# Varying a minibinder against an ImmA/IrrE family metallo-endopeptidase

A tryptophan on a β-strand is the most distinctive residue of this site, which also includes a phenylalanine and a loop rich in lysine and arginine. The target is an ImmA/IrrE family metallo-endopeptidase from Eubacteriales, and the binder is a helical protein of 68 residues. All structures and binding effects here were computed, and only experiments could confirm them.

Target sequence: MHQQIRQKVLKLIKKYNTSDPDKLADFLNIKIVEWDLGNQAGSYRLLKRKKVIFLNSKLSFHQRKIVLAHELGHALLHPTTNCYFIQNKTLLCSSKIEKEANIFACELLINDELLGEYIGKSINEIAAAEYLPAELLKLKLNGQKPFYF

Starting binder: DEEEELEEEYDEALLELLEEIPKSGVKLTPENLDIIEKHFAVLFKLIRRDGEIDLKEMAKIILKAMQQ

Predicted structure:
């Protein structure tokens, strides 16, 4: 599953020549709405025909990029599933759908060349330097471990 | 086709409404979004049958209904 999502992300980046989630949303005709969502970081909804990503206006600059990449994963991997209901049921961390969106986000935001610049550094050092959650980095690194090992 | 145009009109109007409602201080929590969409779906059908959509008036009606 991780490798299938990784290949989709790599194909997407190649097709649009960018890994910037804002630019990808624009190319894919996905509307971004930024408002106070209360205590929710973001959500994805399919209206009648329009895909819409809601982002909490209170997100920091770095948090916004991560949340947007996650919701973009829902828009592309789970387009007809209103992920707001899944988050509202508090299935956030162990749900297959949420895990797949996190895999999408880590592959979009963390490229292989970036990791090469940090050889010998701990996950926490990389996370601090790149303003990324350690859990997202762990997910990326686990996905790169050879299954033939 | 005519169904696709109606669905696009619906989505555009709802997105414009979602720009109006937060001006009153309402947060776009998941619960509030569900309430707004439910009321919007009904009002869109009724108002579209009678003519143009006044999104500010629709927002006012929905906000009043949310306080009940």
């Amino acid at each position: 599953m991780h490798q299938q999502i990784r290949q989709k992300v790599l194909k997407l980046i190649k097709k649009y020549n960018t890994s910037d989630p804002d630019k990808l949303a624009d190319f894919l005709n996905i509307k971004i709405v930024e408002w106070d969502l209360g205590n929710q970081a973001g959500s994805y909804r399919l209206l009648k025909r329009k895909k819409v990503i809601f982002l909490n206006s209170k997100l920091s600059f770095h948090q916004r990029k991560i949340v947007l990449a996650h919701e973009l994963g829902h828009a592309l991997l789970h387009p007809t599933t209103n992920c707001y209901f899944i988050q509202n049921k508090t299935l956030l961390c162990s749900s297959k759908i949420e895990k797949e969106a996190n895999i999408f986000a880590c592959e979009l935001l963390i490229n292989d060349e970036l990791l090469g610049e940090y050889i010998g550094k701990s996950i926490n050092e990389i996370a601090a330097a790149e303003y990324l959650p350690a859990e997202l980095l762990k997910l990326k690194l686990n996905g790169q471990k050879p299954f033939y090992f | 086709d005519e169904e696709e145009e109606l669905e696009e009109e619906y989505d555009e109007a709802l997105l414009e409404l979602l720009e109006e409602i937060p001006k009153s201080g309402v947060k776009l929590t998941p619960e509030n979004l569900d309430i707004i969409e439910k009321h919007f779906a009904v009002l869109f059908k009724l108002i579209r049958r009678d003519g143009e959509i006044d999104l500010k008036e629709m927002a006012k009606i929905i906000l009043k209904a949310m306080q009940q």

In the starting model, the binder's first helix ran from the target's Leu47–Lys50 loop past Phe54 to Trp35. The binder's following loop met target Asp36, and its second helix lay against target Arg45. Each variant was made from, and compared with, the best design at that point, called the parent.

## 1. D11Y

Binder Asp11, in the first helix, touched target Leu47, Lys48 and Lys50 and hydrogen-bonded to the backbone from Lys48 through Lys50. D11Y was predicted to weaken binding severely and was dropped. The variant had no reliable bound model. A small carboxylate is well suited to gathering a loop's backbone NH groups, and a bulky tyrosine probably could not take over that job.

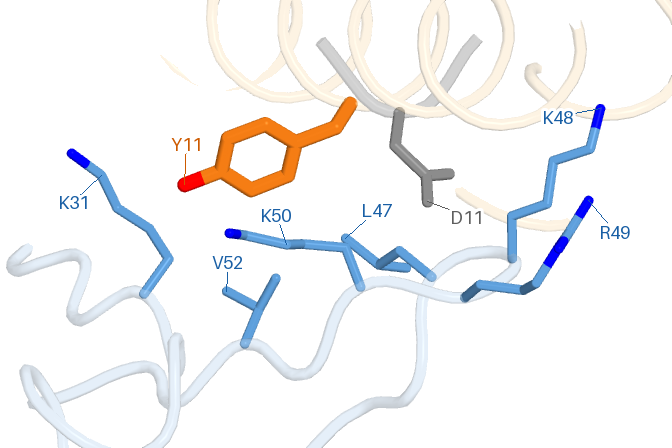
D11Y beside target Leu47, Lys48, Arg49 and Lys50, with the old side chain in gray, the new one in orange and target residues in blue. The close-ups each come from a single predicted structure, whose polar contacts are dashed; the text follows the consensus of the predictions, so the two can differ.

## 2. D11L

Here leucine replaced the same loop-binding Asp11. The variant was predicted to associate far less readily than the parent, and again no placement could be trusted. Leucine is closer to aspartate in size but cannot accept hydrogen bonds, so both results suggest that this spot needs the carboxylate's chemistry. Asp11 stayed.

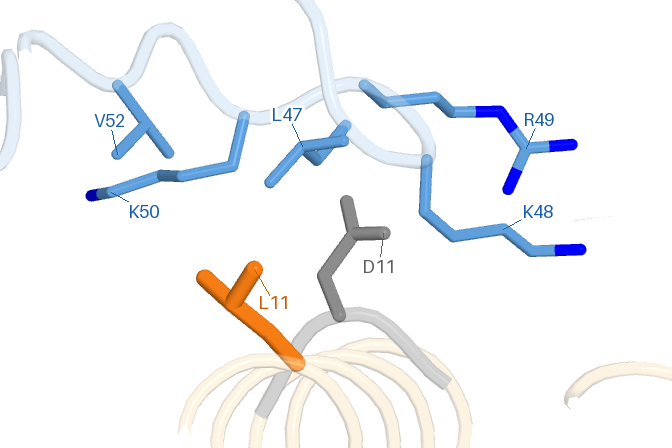
D11L next to target Leu47, Lys48, Arg49 and Lys50.

## 3. L18M

Leu18, further along the binder's first helix, rested on target Phe54. Introduced into this binder, L18M was a predicted improvement, and the variant became the parent. Met18 kept the Phe54 contact, while binder Glu19 gained a salt bridge to target Lys31. The flexible, unbranched methionine may have let the helix settle more comfortably against the aromatic ring.

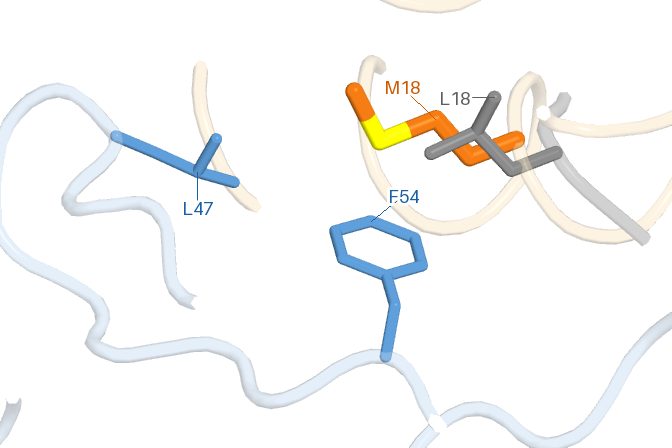
L18M with target Leu47 and Phe54.

## 4. E19D

This change shortened binder Glu19, the new salt-bridge partner of target Lys31. The variant's modelled grip loosened sharply, so glutamate was kept. Asp19 gave up Lys31 and hydrogen-bonded to target Trp35 instead. Shorter reach may explain the switch, and aspartate's lower helix propensity may have added a cost, though neither clearly accounts for so large a drop.

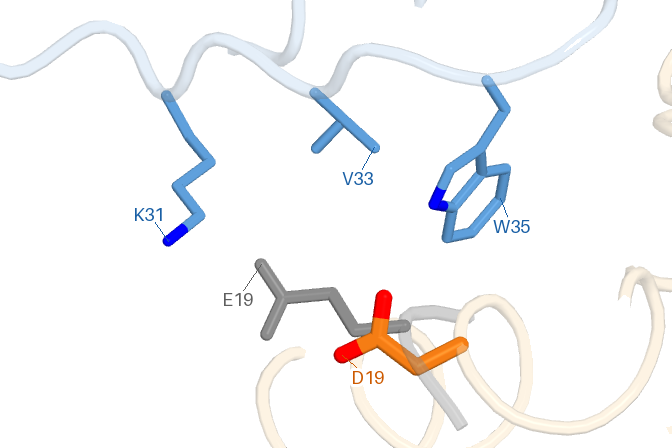
E19D near target Lys31, Val33 and Trp35.

## 5. A41S

Ala41, in the binder's second helix, had no persistent contact with the target. A41S had essentially no predicted effect on binding and was not carried forward. Serine made no lasting contact either, so its hydroxyl apparently had nothing on the target to pair with.

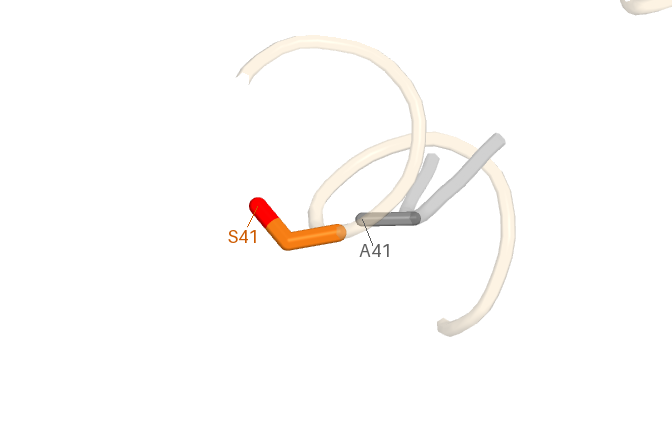
A41S, with no target residue close enough to draw.

## 6. D54S

Binder Asp54 sat in a loop away from the interface. The D54S variant was expected to associate about as readily as the parent, which was retained. Ser54 also stayed clear of the target, and the lost charge was presumably too distant to matter.

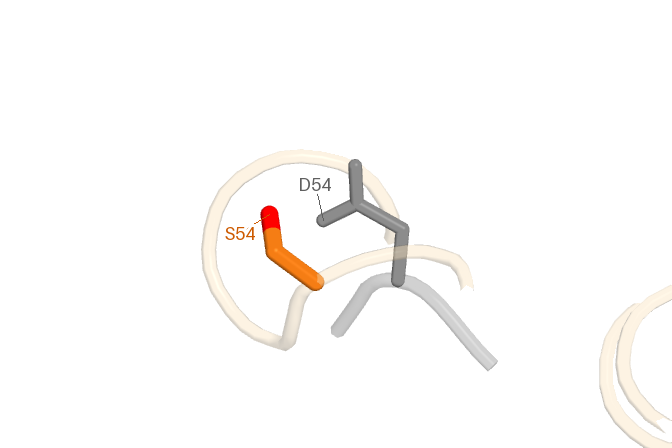
D54S, with no target residue near enough to show.

## 7. K27V

Lys27, in the loop after the binder's first helix, lay against target Asp36 and near the like charge of target Lys58. K27V was a setback for predicted binding and was discarded. Val27 touched both Asp36 and Leu37 of the target and removed the possible repulsion, but that did not pay off. A positive charge beside Asp36 may have been worth more, or a β-branched residue may have suited the loop poorly.

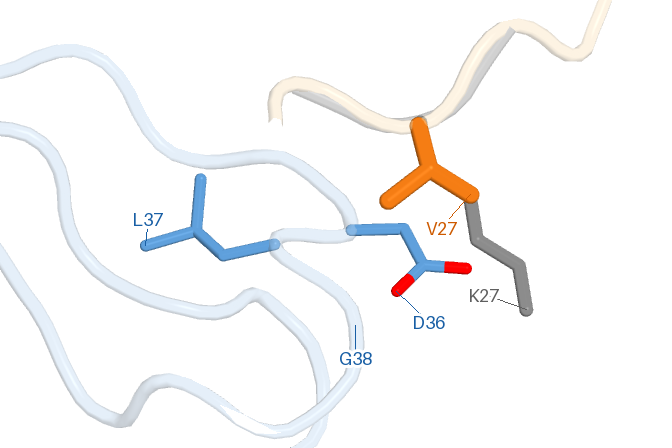
K27V alongside target Asp36, Leu37 and Gly38.

## 8. L33Y

Leu33, in the binder's second helix, contacted target Arg45 and Phe54. With L33Y the computed grip tightened, and this variant became the parent. Tyr33 kept both partners, plausibly offering a broader face to the arginine and the phenyl ring.

The interface also shifted elsewhere. Binder Met18, Ile21 and Lys23 came against target Trp35 as Pro22 left it. Target Arg45 lost its salt bridge with binder Asp34 and a hydrogen bond from the backbone of binder Pro30. Some of the gain may therefore have come from repacking around the tryptophan.

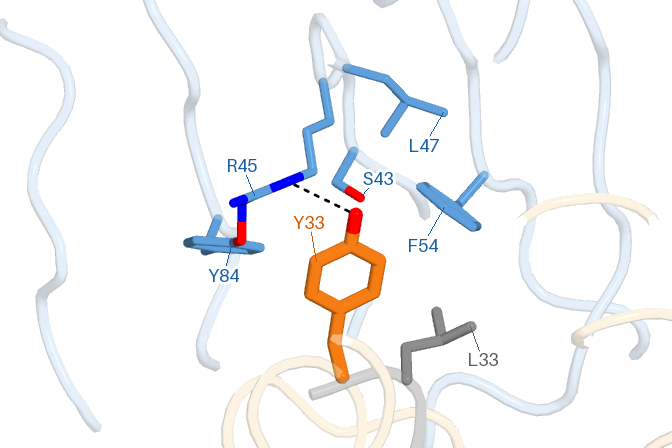
L33Y among target Ser43, Arg45, Leu47, Phe54 and Tyr84.

## 9. E7D

Glu7, early in the binder's first helix, touched target Lys48 and formed a salt bridge with Arg49. E7D left predicted binding about the same and was not adopted. Asp7 preserved those interactions, although binder Glu4 lost its own salt bridge to Arg49. The flexible arginine seemed able to accommodate either length of acid.

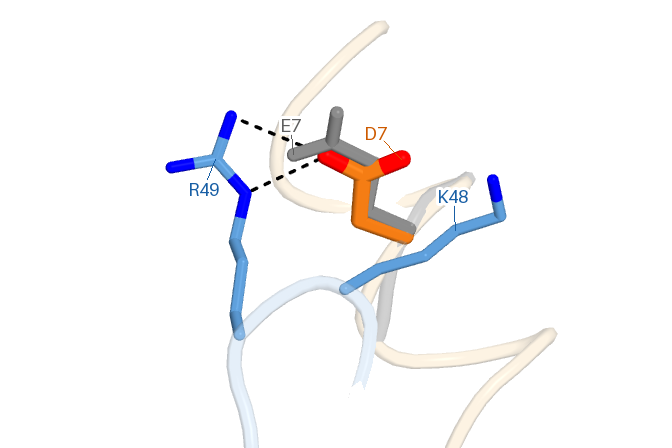
E7D with target Lys48 and Arg49.

## 10. E7L

Leucine removed the charge that binder Glu7 presented to target Arg49. This variant was predicted to associate about as readily as the parent, and Glu7 stayed. Leu7 still lay against target Lys48 and Arg49, without the salt bridge. Exposed ion pairs compete with water and often contribute little, which would fit both results at this position.

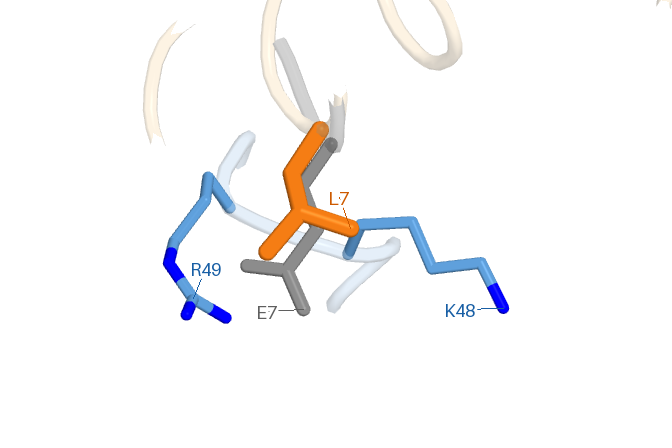
E7L beside target Lys48 and Arg49.

## 11. K23M

Lys23, near the end of the binder's first helix, leaned on target Trp35. In this parent, K23M was a predicted setback and was rejected. Met23 made no lasting target contact, and binder Pro22 returned to the tryptophan. Lysine can offer an indole ring both a hydrocarbon chain and a positive charge, so losing the charge may have disturbed the local arrangement.

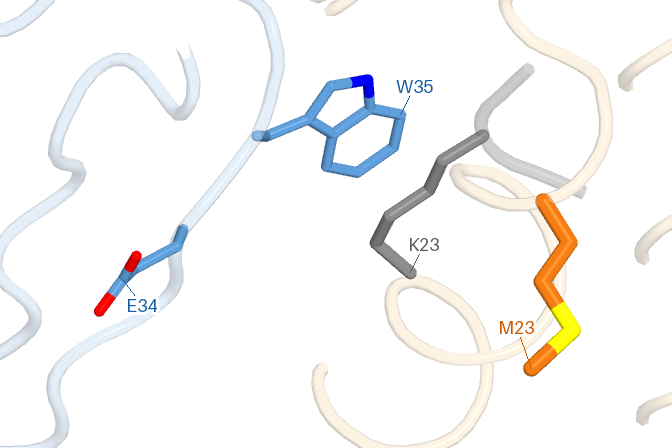
K23M near target Glu34 and Trp35.

## 12. S24T

Neighbouring binder Ser24 had no regular partner on the target. The modelled grip of the S24T variant neither tightened nor loosened appreciably, and the parent stood. Thr24 also remained out of contact, so its extra methyl group probably buried no target surface.

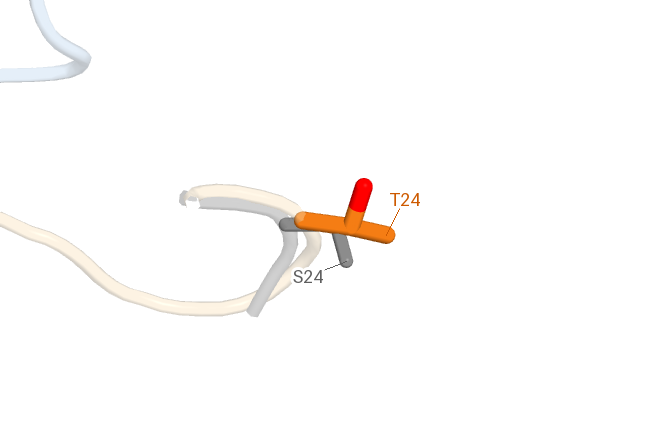
S24T, with no target residue within drawing range.

## 13. P22K

In this parent, Pro22 in the binder's first helix had no stable target contact. P22K was predicted to improve binding and was carried forward. Lys22 lay against target Trp35 and hydrogen-bonded to the backbone of Glu34. A long, positively charged side chain suits an indole next to an acidic residue, and removing proline may also have relaxed the helix.

Meanwhile, binder Lys23 left Trp35, and target Lys31 lost its contact with binder Leu15 and its salt bridge with Glu19. Those interactions were evidently dispensable in this setting, a reason not to blame the E19D result on the salt bridge alone.

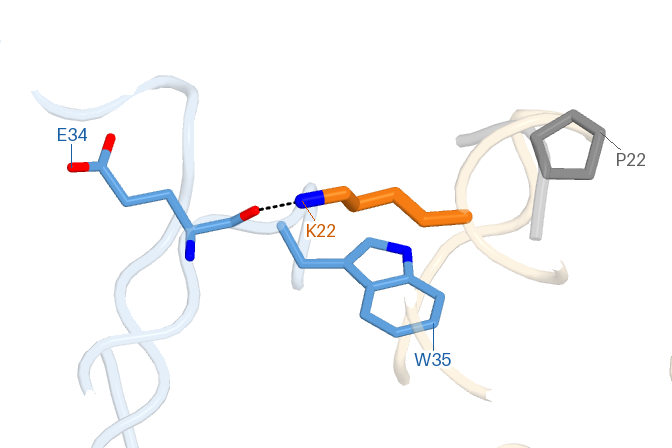
P22K with target Glu34 and Trp35.

## 14. E8L

Binder Glu8, in the first helix, only grazed target Arg49. The E8L variant was computed to associate about as readily as the parent and was set aside. Leu8 made fuller contact with Arg49, while binder Glu4 lost its salt bridge there. The two effects may have cancelled, or both may have been small.

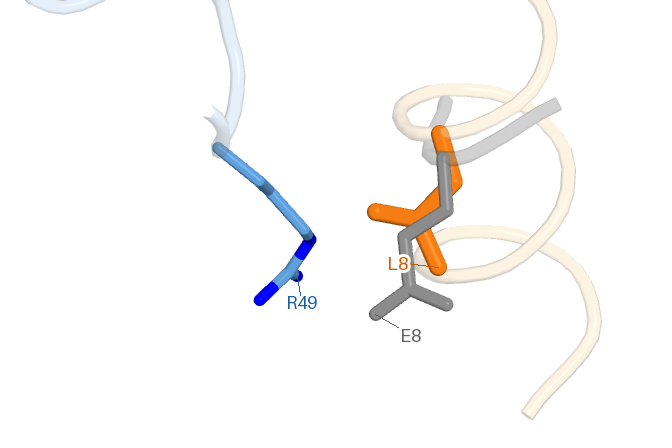
E8L next to target Arg49.

## 15. Y10R

Tyr10, also in the binder's first helix, lay along target Lys48. Y10R was a neutral change for predicted binding, and tyrosine was retained. Arg10 kept the contact despite the like charges, suggesting that this position needed neither an aromatic ring nor a particular charge.

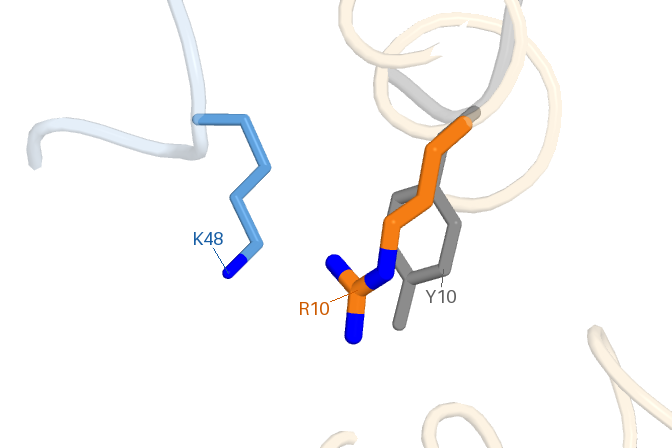
Y10R beside target Lys48.

## 16. K22R

Binder Lys22 contacted target Trp35 and the backbone of Glu34. With K22R the predicted grip stayed much the same, so lysine remained. Arg22 held on to Trp35 but lacked the backbone hydrogen bond. The benefit at this position therefore probably came from what both residues share: a long cationic chain at the indole, in place of proline.

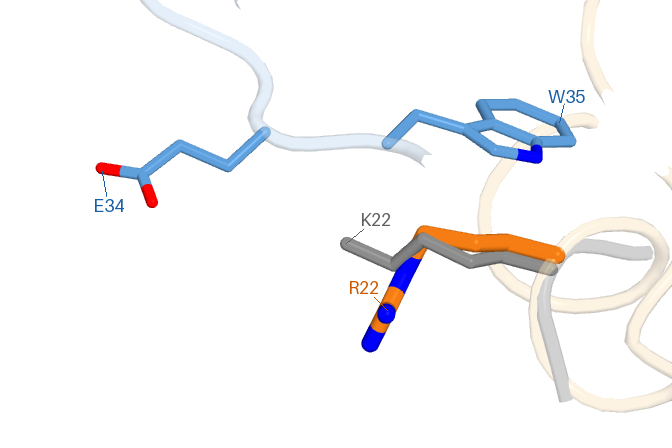
K22R near target Glu34 and Trp35.

## 17. E4Y

Glu4, near the binder's N-terminus, touched target Arg49 and formed a salt bridge with it. E4Y had no appreciable effect on computed binding and was not kept. Tyr4 maintained contact without the ion pair. Either the ring compensated, or this peripheral salt bridge was worth little.

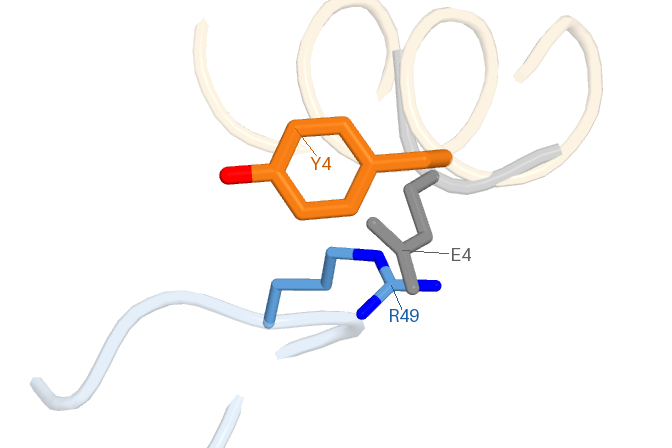
E4Y with target Arg49.

## 18. E8D

This change shortened binder Glu8, which sat at the margin of target Arg49. The variant was expected to associate about as readily as the parent and did not replace it. Asp8 gained a salt bridge to Arg49 as binder Glu7 lost one, so the arginine apparently just traded partners.

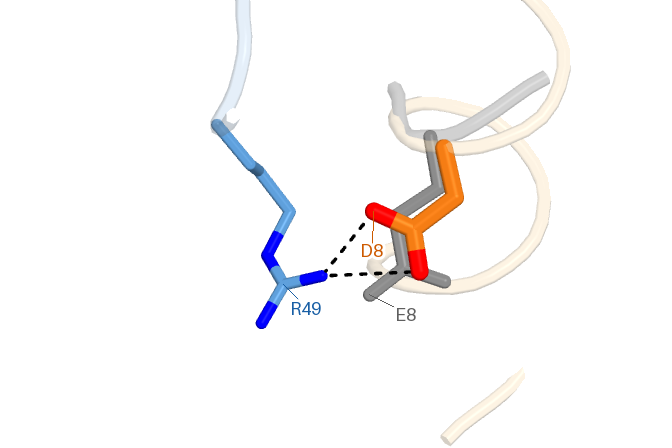
E8D beside target Arg49.

## The final design and what the target wants

The best design was L18M + P22K + L33Y. It was predicted to bind far better than the starting binder, and its interface was modelled with confidence.

Final binder: DEEEELEEEYDEALLELMEEIKKSGVKLTPENYDIIEKHFAVLFKLIRRDGEIDLKEMAKIILKAMQQ

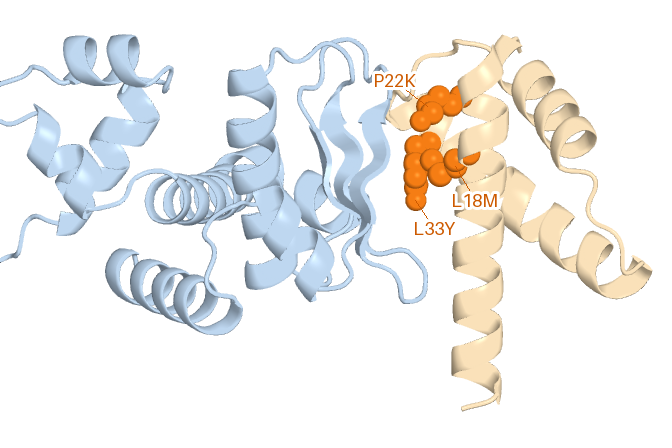
The whole final complex, with the target in pale blue, the binder in pale orange and the side chains that differ from the start as orange spheres.

The predictions favored an aspartate at binder position 11, hydrogen-bonded to the backbone of the target's Lys48–Lys50 loop. The surrounding positions 4, 7, 8 and 10 tolerated every single change tried, so rearranging salt bridges to target Arg49 offered no predicted gain.

On the nonpolar surface, the models preferred a flexible methionine at binder position 18, against target Trp35 and Phe54, and a tyrosine at 33, against target Arg45 and Phe54. Position 22 did best with lysine or arginine at Trp35. Binder Leu14, Leu15, Ile21 and Leu28 supplied further packing, and the backbone of Val26 and Leu28 hydrogen-bonded to target Trp35 and Asp36, although none of these was varied.

The predictions argued against trading binder Asp11 for a hydrophobic or aromatic residue, shortening Glu19, or making Lys23 or Lys27 nonpolar, at least in the parents tested. Small changes at the noncontacting positions 24, 41 and 54 brought no expected benefit.